# Reshaping a minibinder against Pyrobaculum Cas2

The target, CRISPR-associated endoribonuclease Cas2 2 from Pyrobaculum aerophilum: MYVVVAYDITEDEVRNKVADALKAYGLERIQRSVFVGRINPALLKDLVERLKRITKGANADITIFKVDRRAIDTAIRIGPPPPARKNVDLY

The starting design, a helical minibinder of 93 residues: SSLSEEEFEEFLREFFRVFAALLGRFRGLFRRLAREARLRSDEGLEEFLRELRENEEFRRAFEEGFGPNHSNYWRFMEAFMRENLERFSRMLS

Structure prediction before any mutation:
């Protein structure tokens, strides 16, 4: 499954530990406090438990969104392919 | 009409990169509309999306951010919010 993790964490040390954990689980940072990637359900459960331990007692807000591939396939079925391929050079 | 895995991953990265920036810029609008629509049910979500679509400033920023393919990204945004309604409700409350 694909997930998106967005967070708002006050303390720098806790925020860095969360970012490091997300990277360790194979997620890619795409914005200052947003990570995206593929993860299986068992590994996601393990990641959640690790994030709970890292943020225990901290001022932290972490939201994990699930992305269903079928939702994308349905959303663009009528329209053209996404522009990401045409805009690769713009990175 | 099915995307490859690589195309799907590129679409996701682009969507969330731009959408996260829009959400930060328009945080007040999102929270206000979520409160007014009572973003906790499918009916509330449809009202939220209707109000969001009719907000000219957001629409222009969305279209500029996503370029010519913004219609596909808008449809995906709607599907993404439907899939994650409870999480958006909590995040925006």
């Amino acid at each position: 499954m694909y997930v998106v993790v967005a967070y708002d964490i006050t303390e720098d040390e806790v925020r860095n530990k969360v970012a490091d954990a997300l990277k360790a689980y194979g997620l890619e940072r795409i914005q200052r406090s947003v990570f995206v990637g593929r993860i299986n359900p068992a590994l996601l459960k393990d990641l959640v438990e690790r994030l709970k331990r890292i943020t225990k007692g901290a001022n932290a807000d972490i939201t994990i969104f699930k992305v269903d591939r079928r939702a994308i396939d349905t959303a663009i079925r009528i329209g053209p392919p996404p522009p990401a391929r045409k805009n690769v050079d713009l990175y | 009409s099915s995307l490859s895995e690589e195309e799907f991953e590129e679409f996701l990265r682009e969507f969330f990169r731009v959408f996260a920036a829009l959400l930060g810029r328009f945080r007040g609008l999102f929270r206000r509309l979520a409160r007014e629509a009572r973003l906790r049910s499918d009916e509330g979500l449809e009202e939220f999306l209707r109000e969001l679509r009719e907000n000219e400033e957001f629409r222009r920023a969305f279209e500029e951010g996503f370029g010519p393919n913004h219609s596909n990204y808008w449809r995906f945004m709607e599907a993404f919010m439907r899939e994650n309604l409870e999480r958006f409700s909590r995040m925006l409350s």

The site centred on a hydrophobic patch of the target's beta strands, including Val4, Val36, Phe65 and Val67, with Ile72 on an adjoining helix. Target Tyr2, Gln31 and Arg69 offered polar partners. The binder covered this surface mainly with helices 1, 4 and 5.

Every structure and binding outcome here was computed by a predictive model, and none was measured. Each round was compared with the working design, the best variant up to that point.

## Round 1: p.Phe88Trp

Binder Phe88, in helix 5, rested against target Phe65. With tryptophan there, the design ranked about the same, and the change was not kept. Trp88 met the same partner, suggesting that either aromatic ring suited the position. Binder Arg13 also gained a contact with target Ile30.

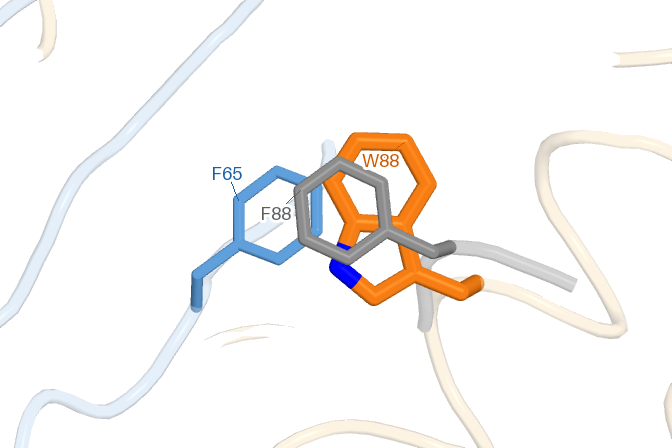
Binder p.Phe88Trp beside target Phe65, with the old side chain in gray, the new one in orange and the target in blue. Here and below, any dashes link polar atoms that lie close in one sampled model; the text counts only contacts that most of the models share.

## Round 2: p.Ser4Asp, p.Glu7Asp, p.Ala21Leu and p.Arg75Trp

Binder Ser4 and Ala21 grazed target Arg69 and Gln31, respectively, and Glu7 had no steady partner. Binder Arg75 touched target Ala75 and hydrogen-bonded to its backbone. The variant ranked far worse and was dropped. It could not be placed reliably on the target, and no single change could be blamed.

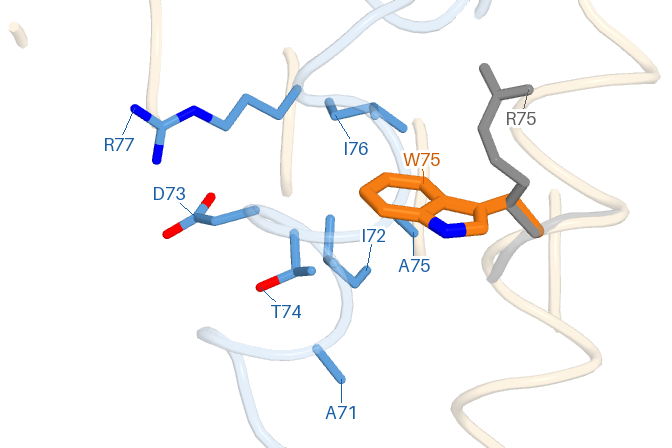
Binder p.Arg75Trp, overlaid on the earlier pose near target Ala71 through Arg77.

## Round 3: p.Glu5Arg, p.Glu10Phe, p.Ala21Gln and p.Asn84Asp

Binder Glu5 hydrogen-bonded to target Tyr2 and formed a salt bridge with Arg69. Binder Glu10 had no steady contact, Ala21 brushed target Gln31, and Asn84 met target Phe65 and the Lys66 backbone.

This variant was predicted to bind far more weakly and was discarded. Its pose was uncertain, but reversing a charge beside target Arg69 may have contributed.

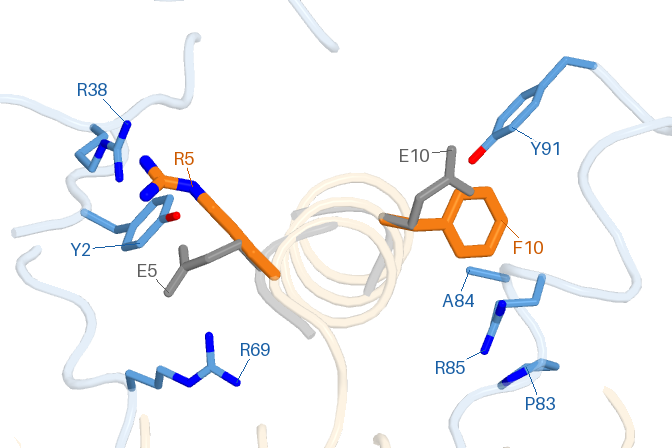
Binder p.Glu5Arg and p.Glu10Phe, overlaid on the earlier pose with target residues including Tyr2, Arg38, Arg69 and Arg85.

## Round 4: p.Leu3Gln, p.Leu12Ala, p.Asn84Asp and p.Phe88Val

Binder Leu3 contacted target Arg69 and Ile76, while Leu12 lay against target Tyr2 and Val67. Binder Asn84 and Phe88 shared target Phe65. The combination was far inferior by the score and was set aside. No dependable pose emerged. Making three hydrophobic side chains smaller or polar plausibly cost packing, though the changes were not separated here.

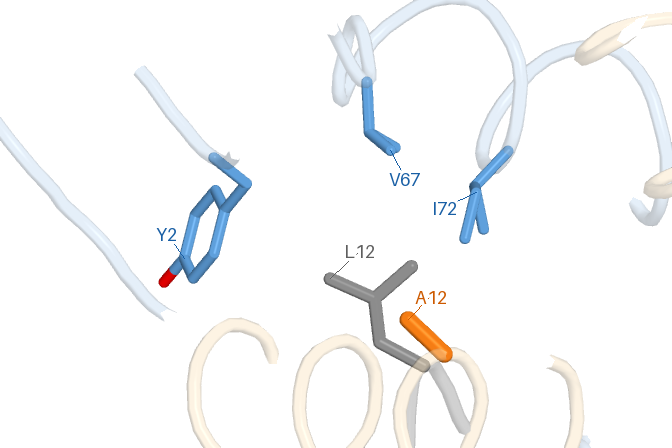
Binder p.Leu12Ala, overlaid on the earlier pose beside target Tyr2, Val67 and Ile72.

## Round 5: p.Glu7Tyr

Binder Glu7, in helix 1, made no consistent contact with the target. Tyrosine there was expected to reduce affinity sharply and was not kept. The complex could no longer be modelled with confidence, a result the contacts did not explain.

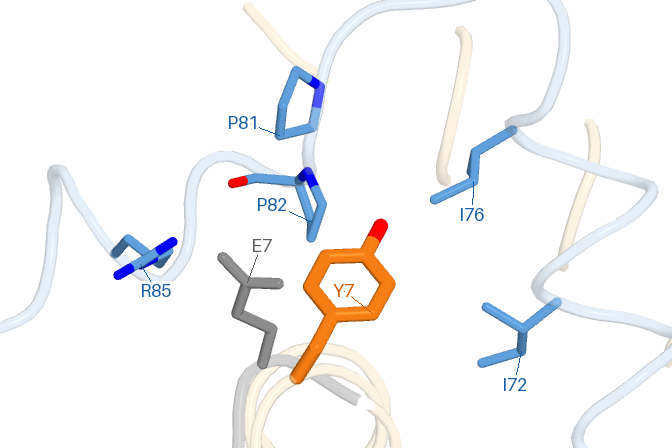
Binder p.Glu7Tyr, overlaid on the earlier pose near target Ile72, Ile76, Pro81, Pro82 and Arg85.

## Round 6: p.Arg75Tyr

Binder Arg75 reached from helix 4 to target Ala75 and its backbone. Predicted binding was essentially unchanged with tyrosine, so arginine stayed. The binder shifted and Tyr75 leaned on target Pro81. A ring against proline can be favorable, and perhaps it offset the lost hydrogen bond.

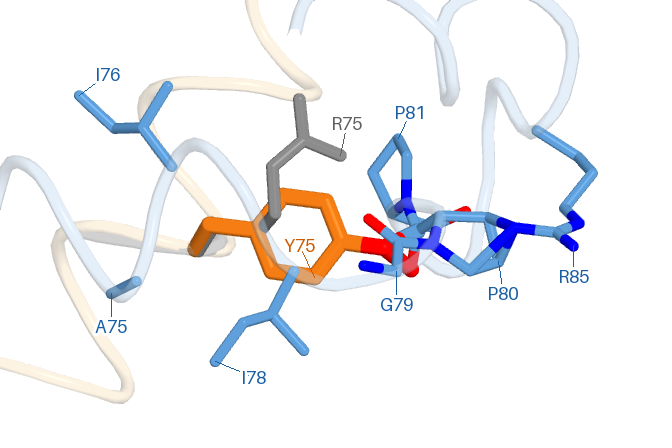
Binder p.Arg75Tyr near target Ala75, Ile78 and Pro81, with the old binder overlaid on the new pose.

## Round 7: p.Glu7Asn

Binder Glu7, which lacked a steady partner, became a shorter, neutral amide. The design ranked far worse and was dropped. With no trustworthy pose, the cause remained unclear.

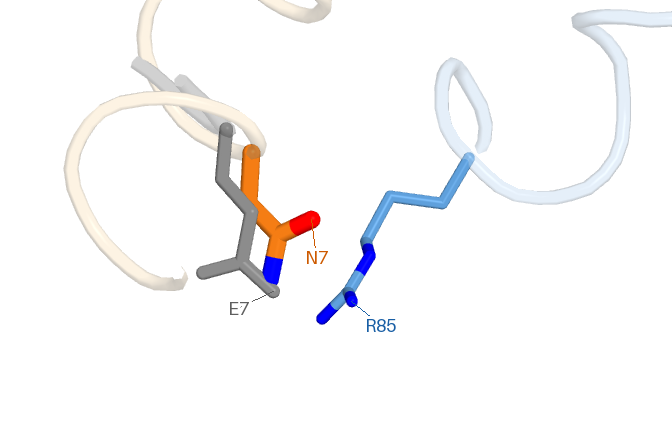
Binder p.Glu7Asn, overlaid on the earlier pose near target Arg85.

## Round 8: p.Glu9Asp

Binder Glu9, in helix 1, lay against target Tyr2 and hydrogen-bonded to it. Aspartate was predicted to diminish binding greatly and was rejected. The variant had no reliable placement. Aspartate keeps the charge but is one methylene shorter, so reach toward Tyr2 may have mattered.

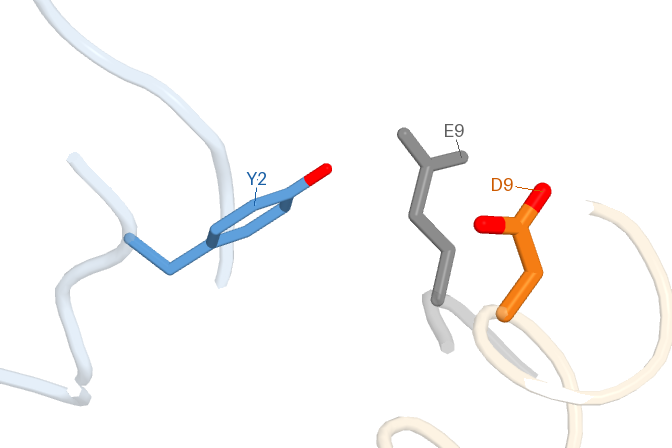
Binder p.Glu9Asp, overlaid on the earlier pose beside target Tyr2.

## Round 9: p.Ser4Tyr, p.Phe76Val, p.Phe80Ile and p.Asn84Met

In helix 4, binder Phe76 covered target Val67 and Ile72, and Phe80 covered target Phe65 and Val67. Binder Ser4 skimmed target Arg69, while Asn84 held the target's Lys66 backbone.

The variant was predicted to bind far more weakly and went no further. Its pose was unresolved. Losing two broad rings and a hydrogen-bonding amide was a plausible cause, with each change's share unknown.

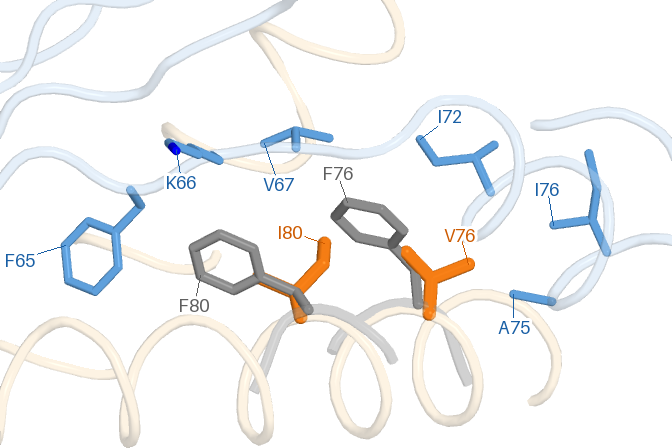
Binder p.Phe80Ile and p.Phe76Val, overlaid on the earlier pose near target Phe65, Val67 and Ile72.

## Round 10: p.Glu7Arg

This change reversed the charge of binder Glu7, still without a steady target contact. The result was far inferior by the score and was not kept. Again, no convincing pose formed. All three single replacements had removed a negative charge, hinting at longer-range attraction to the target's arginines. That remained a guess, since round 2 kept the charge and also ranked far worse, albeit with other changes present.

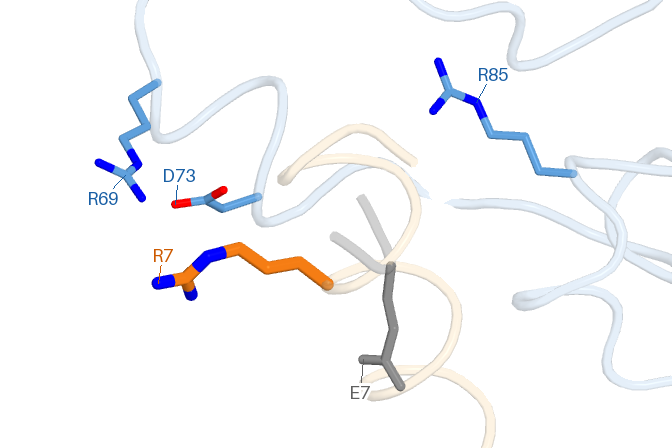
Binder p.Glu7Arg with target Arg69, Asp73 and Arg85.

## Round 11: p.Asn69Val

Binder Asn69 sat in a loop with no persistent target contact. Valine was expected to reduce affinity greatly, so asparagine stayed. The pose was uncertain and the contacts offered no explanation. Possibly the loop needed a backbone shape that branched valine adopts poorly.

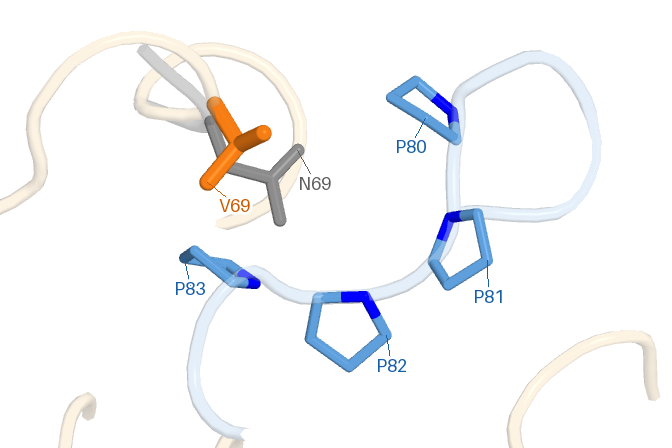
Binder p.Asn69Val, overlaid on the earlier pose near target Pro80 through Pro83.

## Round 12: p.Arg87Pro

Binder Arg87, in helix 5, touched target Thr63 and Phe65 and hydrogen-bonded to the Ile64 backbone. It also lay near the positive charge of target Lys66. The proline variant ranked better and became the working design.

Pro87 retained only the Phe65 contact, and binder Glu83 lost its hold on target Val67 and Asp68. Relief of the repulsion with Lys66 may have outweighed those losses.

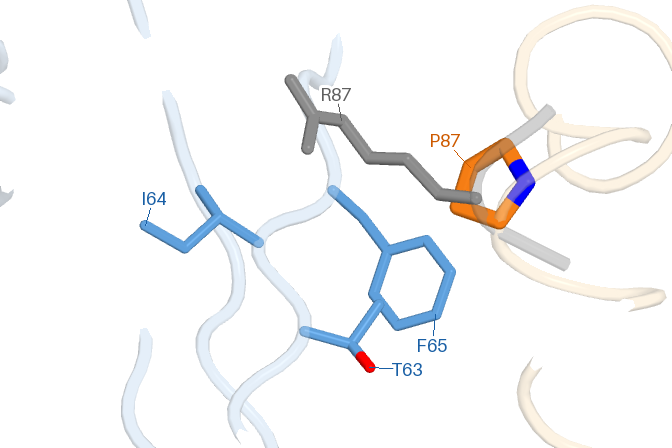
Binder p.Arg87Pro beside target Thr63, Ile64 and Phe65.

## Round 13: p.Ala20Phe

Binder Ala20, in helix 1, touched only target Gln31. With phenylalanine, the design was predicted to bind far more tightly, and the change was carried forward.

Phe20 reached target Val4, Ala6, Val34 and Phe65, while binder Phe16 lost contact with target Ile30. The ring probably buried a hydrophobic part of the sheet that a methyl group could not reach.

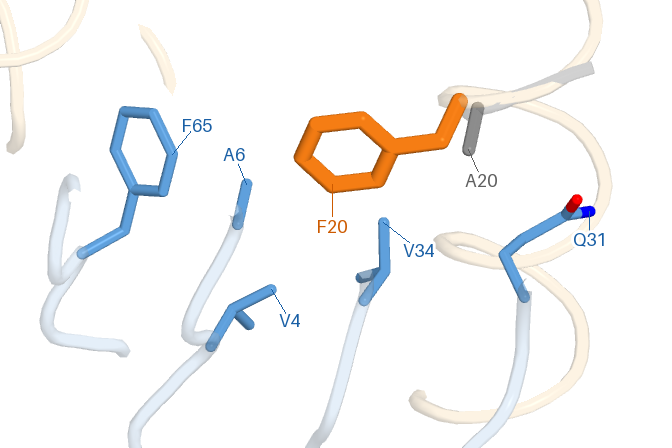
Binder p.Ala20Phe among target Val4, Ala6, Gln31, Val34 and Phe65.

## Round 14: p.Gly24Arg

Binder Gly24, a turn further along helix 1, had no regular target partner. The arginine variant ranked level with the working design and was not adopted. The pose moved and Arg24 met target Gln31, a contact that apparently added little.

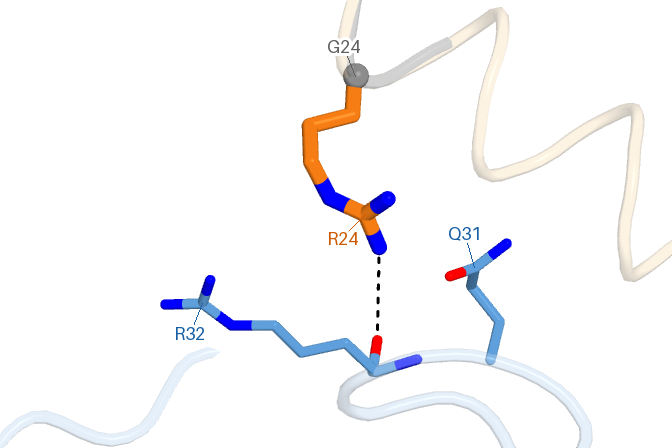
Binder p.Gly24Arg near target Gln31 and Arg32.

## Round 15: p.Asn84Asp

Binder Asn84, in the loop between helices 4 and 5, touched target Phe65 and hydrogen-bonded to the Lys66 backbone. Aspartate was predicted to diminish binding greatly and was rejected.

Asp84 made no steady contact, the binder shifted, and its Arg13 lost a salt bridge to target Glu28. Asparagine can donate a hydrogen bond to a backbone carbonyl, whereas charged aspartate cannot, which likely explained the loss. The same change may have hurt in rounds 3 and 4.

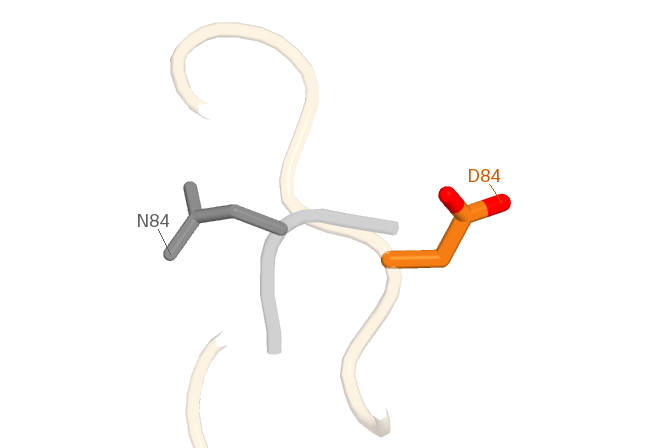
Binder p.Asn84Asp, with the old binder overlaid on the new pose and no target residue close enough to draw.

## Round 16: p.Phe16Ala, p.Ser71Glu, p.Glu83Met and p.Phe88Trp

Binder Phe16 contacted target Val4 and Val67, Ser71 had no steady partner, and Phe88 touched target Phe65. Binder Glu83, when engaged, met target Val67 and the Asp68 backbone, close to that aspartate's like charge. The combination was expected to enhance affinity and became the working design.

In a shifted pose, Ala16 kept target Val4, Met83 lay against target Val67 and Ala71, Trp88 kept target Phe65, and Glu71 stayed free. Binder Leu12 and Arg75 gained contacts with target Val36 and Ala75, respectively. Methionine may have eased charge repulsion, and alanine may have made room beside binder Phe20, but no change could be credited alone.

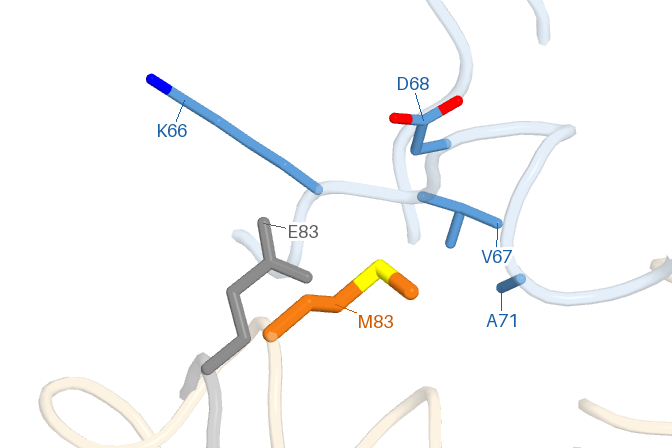
Binder p.Glu83Met beside target Lys66, Val67, Asp68 and Ala71.

## Round 17: p.Met91Leu

Binder Met91, in helix 5, rested on target Thr63 and Phe65. Leucine left predicted affinity about the same and was not kept. Leu91 only grazed those residues, suggesting that close packing here mattered little.

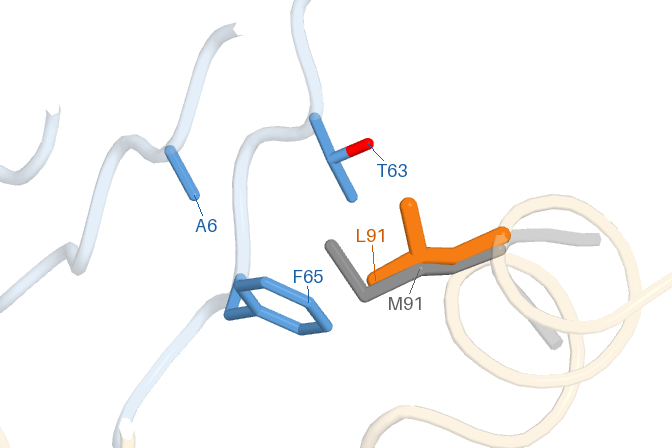
Binder p.Met91Leu near target Ala6, Thr63 and Phe65.

## Round 18: p.Ser4Thr

Binder Ser4, just before helix 1, lightly touched target Arg69. The threonine variant was comparable by the score, so serine stayed. Thr4 made a backbone hydrogen bond to Arg69, apparently with little net benefit.

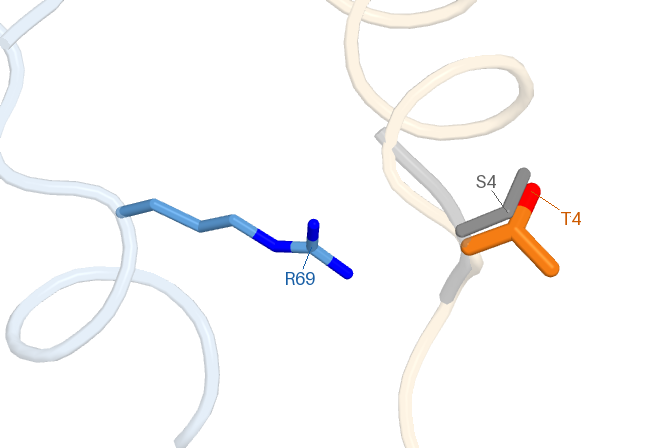
Binder p.Ser4Thr beside target Arg69.

## Round 19: p.Ser4Gln, p.Glu5Phe, p.Glu9Phe and p.Ala16Met

Binder Glu5 and Glu9 both hydrogen-bonded to target Tyr2, and Glu5 now paired with target Arg38. Binder Ser4 brushed target Arg69, and Ala16 touched target Val4. The variant ranked worse and was dropped.

Both new rings met target Tyr2, with Phe5 also reaching Arg38 and Phe9 reaching Val36 and Gly37. Binder Met16 touched target Val4 and Ile30, while Gln4 still only brushed Arg69. The pose shifted, and binder Leu3 lost its backbone hydrogen bond to Arg69. The added packing probably did not repay the lost polar bonds, though no change was isolated.

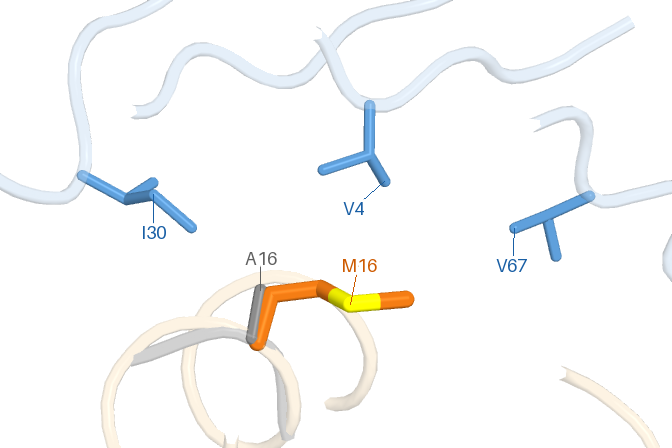
Binder p.Ala16Met near target Val4, Ile30 and Val67, with the old binder overlaid on the new pose.

## The final design

The best design came from round 16. It carried p.Phe16Ala, p.Ala20Phe, p.Ser71Glu, p.Glu83Met, p.Arg87Pro and p.Phe88Trp, ranked far better than the start, and had a confidently predicted interface.

Its sequence: SSLSEEEFEEFLREFARVFFALLGRFRGLFRRLAREARLRSDEGLEEFLRELRENEEFRRAFEEGFGPNHENYWRFMEAFMRMNLEPWSRMLS

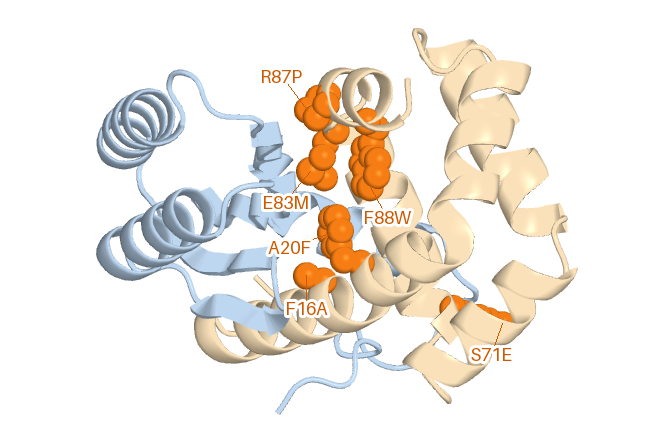
The final complex, with the target in pale blue, the binder in pale orange and side chains that differ from the start as orange spheres.

## What this target wants from a binder

The predictions favored hydrophobic cover over the target's sheet, above all an aromatic ring at binder position 20 reaching target Val4, Ala6, Val34 and Phe65. Binder Phe8, Phe11, Leu12, Phe76 and Phe80 extended that cover toward target Val67 and Ile72, though none was tested alone. Position 88 accepted phenylalanine or tryptophan, position 91 accepted methionine or leucine, and alanine sufficed at 16 in the final combination.

Around this core, the predictions favored asparagine at binder position 84 for the target's Lys66 backbone and glutamate at 9 for target Tyr2. Aspartate was costly at both. Glutamate at 5 also appeared useful, on the evidence of combined changes only.

Higher-ranked designs avoided like charges near target Lys66 and Asp68, using proline at binder position 87 and, less certainly, methionine at 83. The predictions also argued against replacing binder Glu7 or Asn69, which were sensitive positions even though neither had a steady target contact when tested.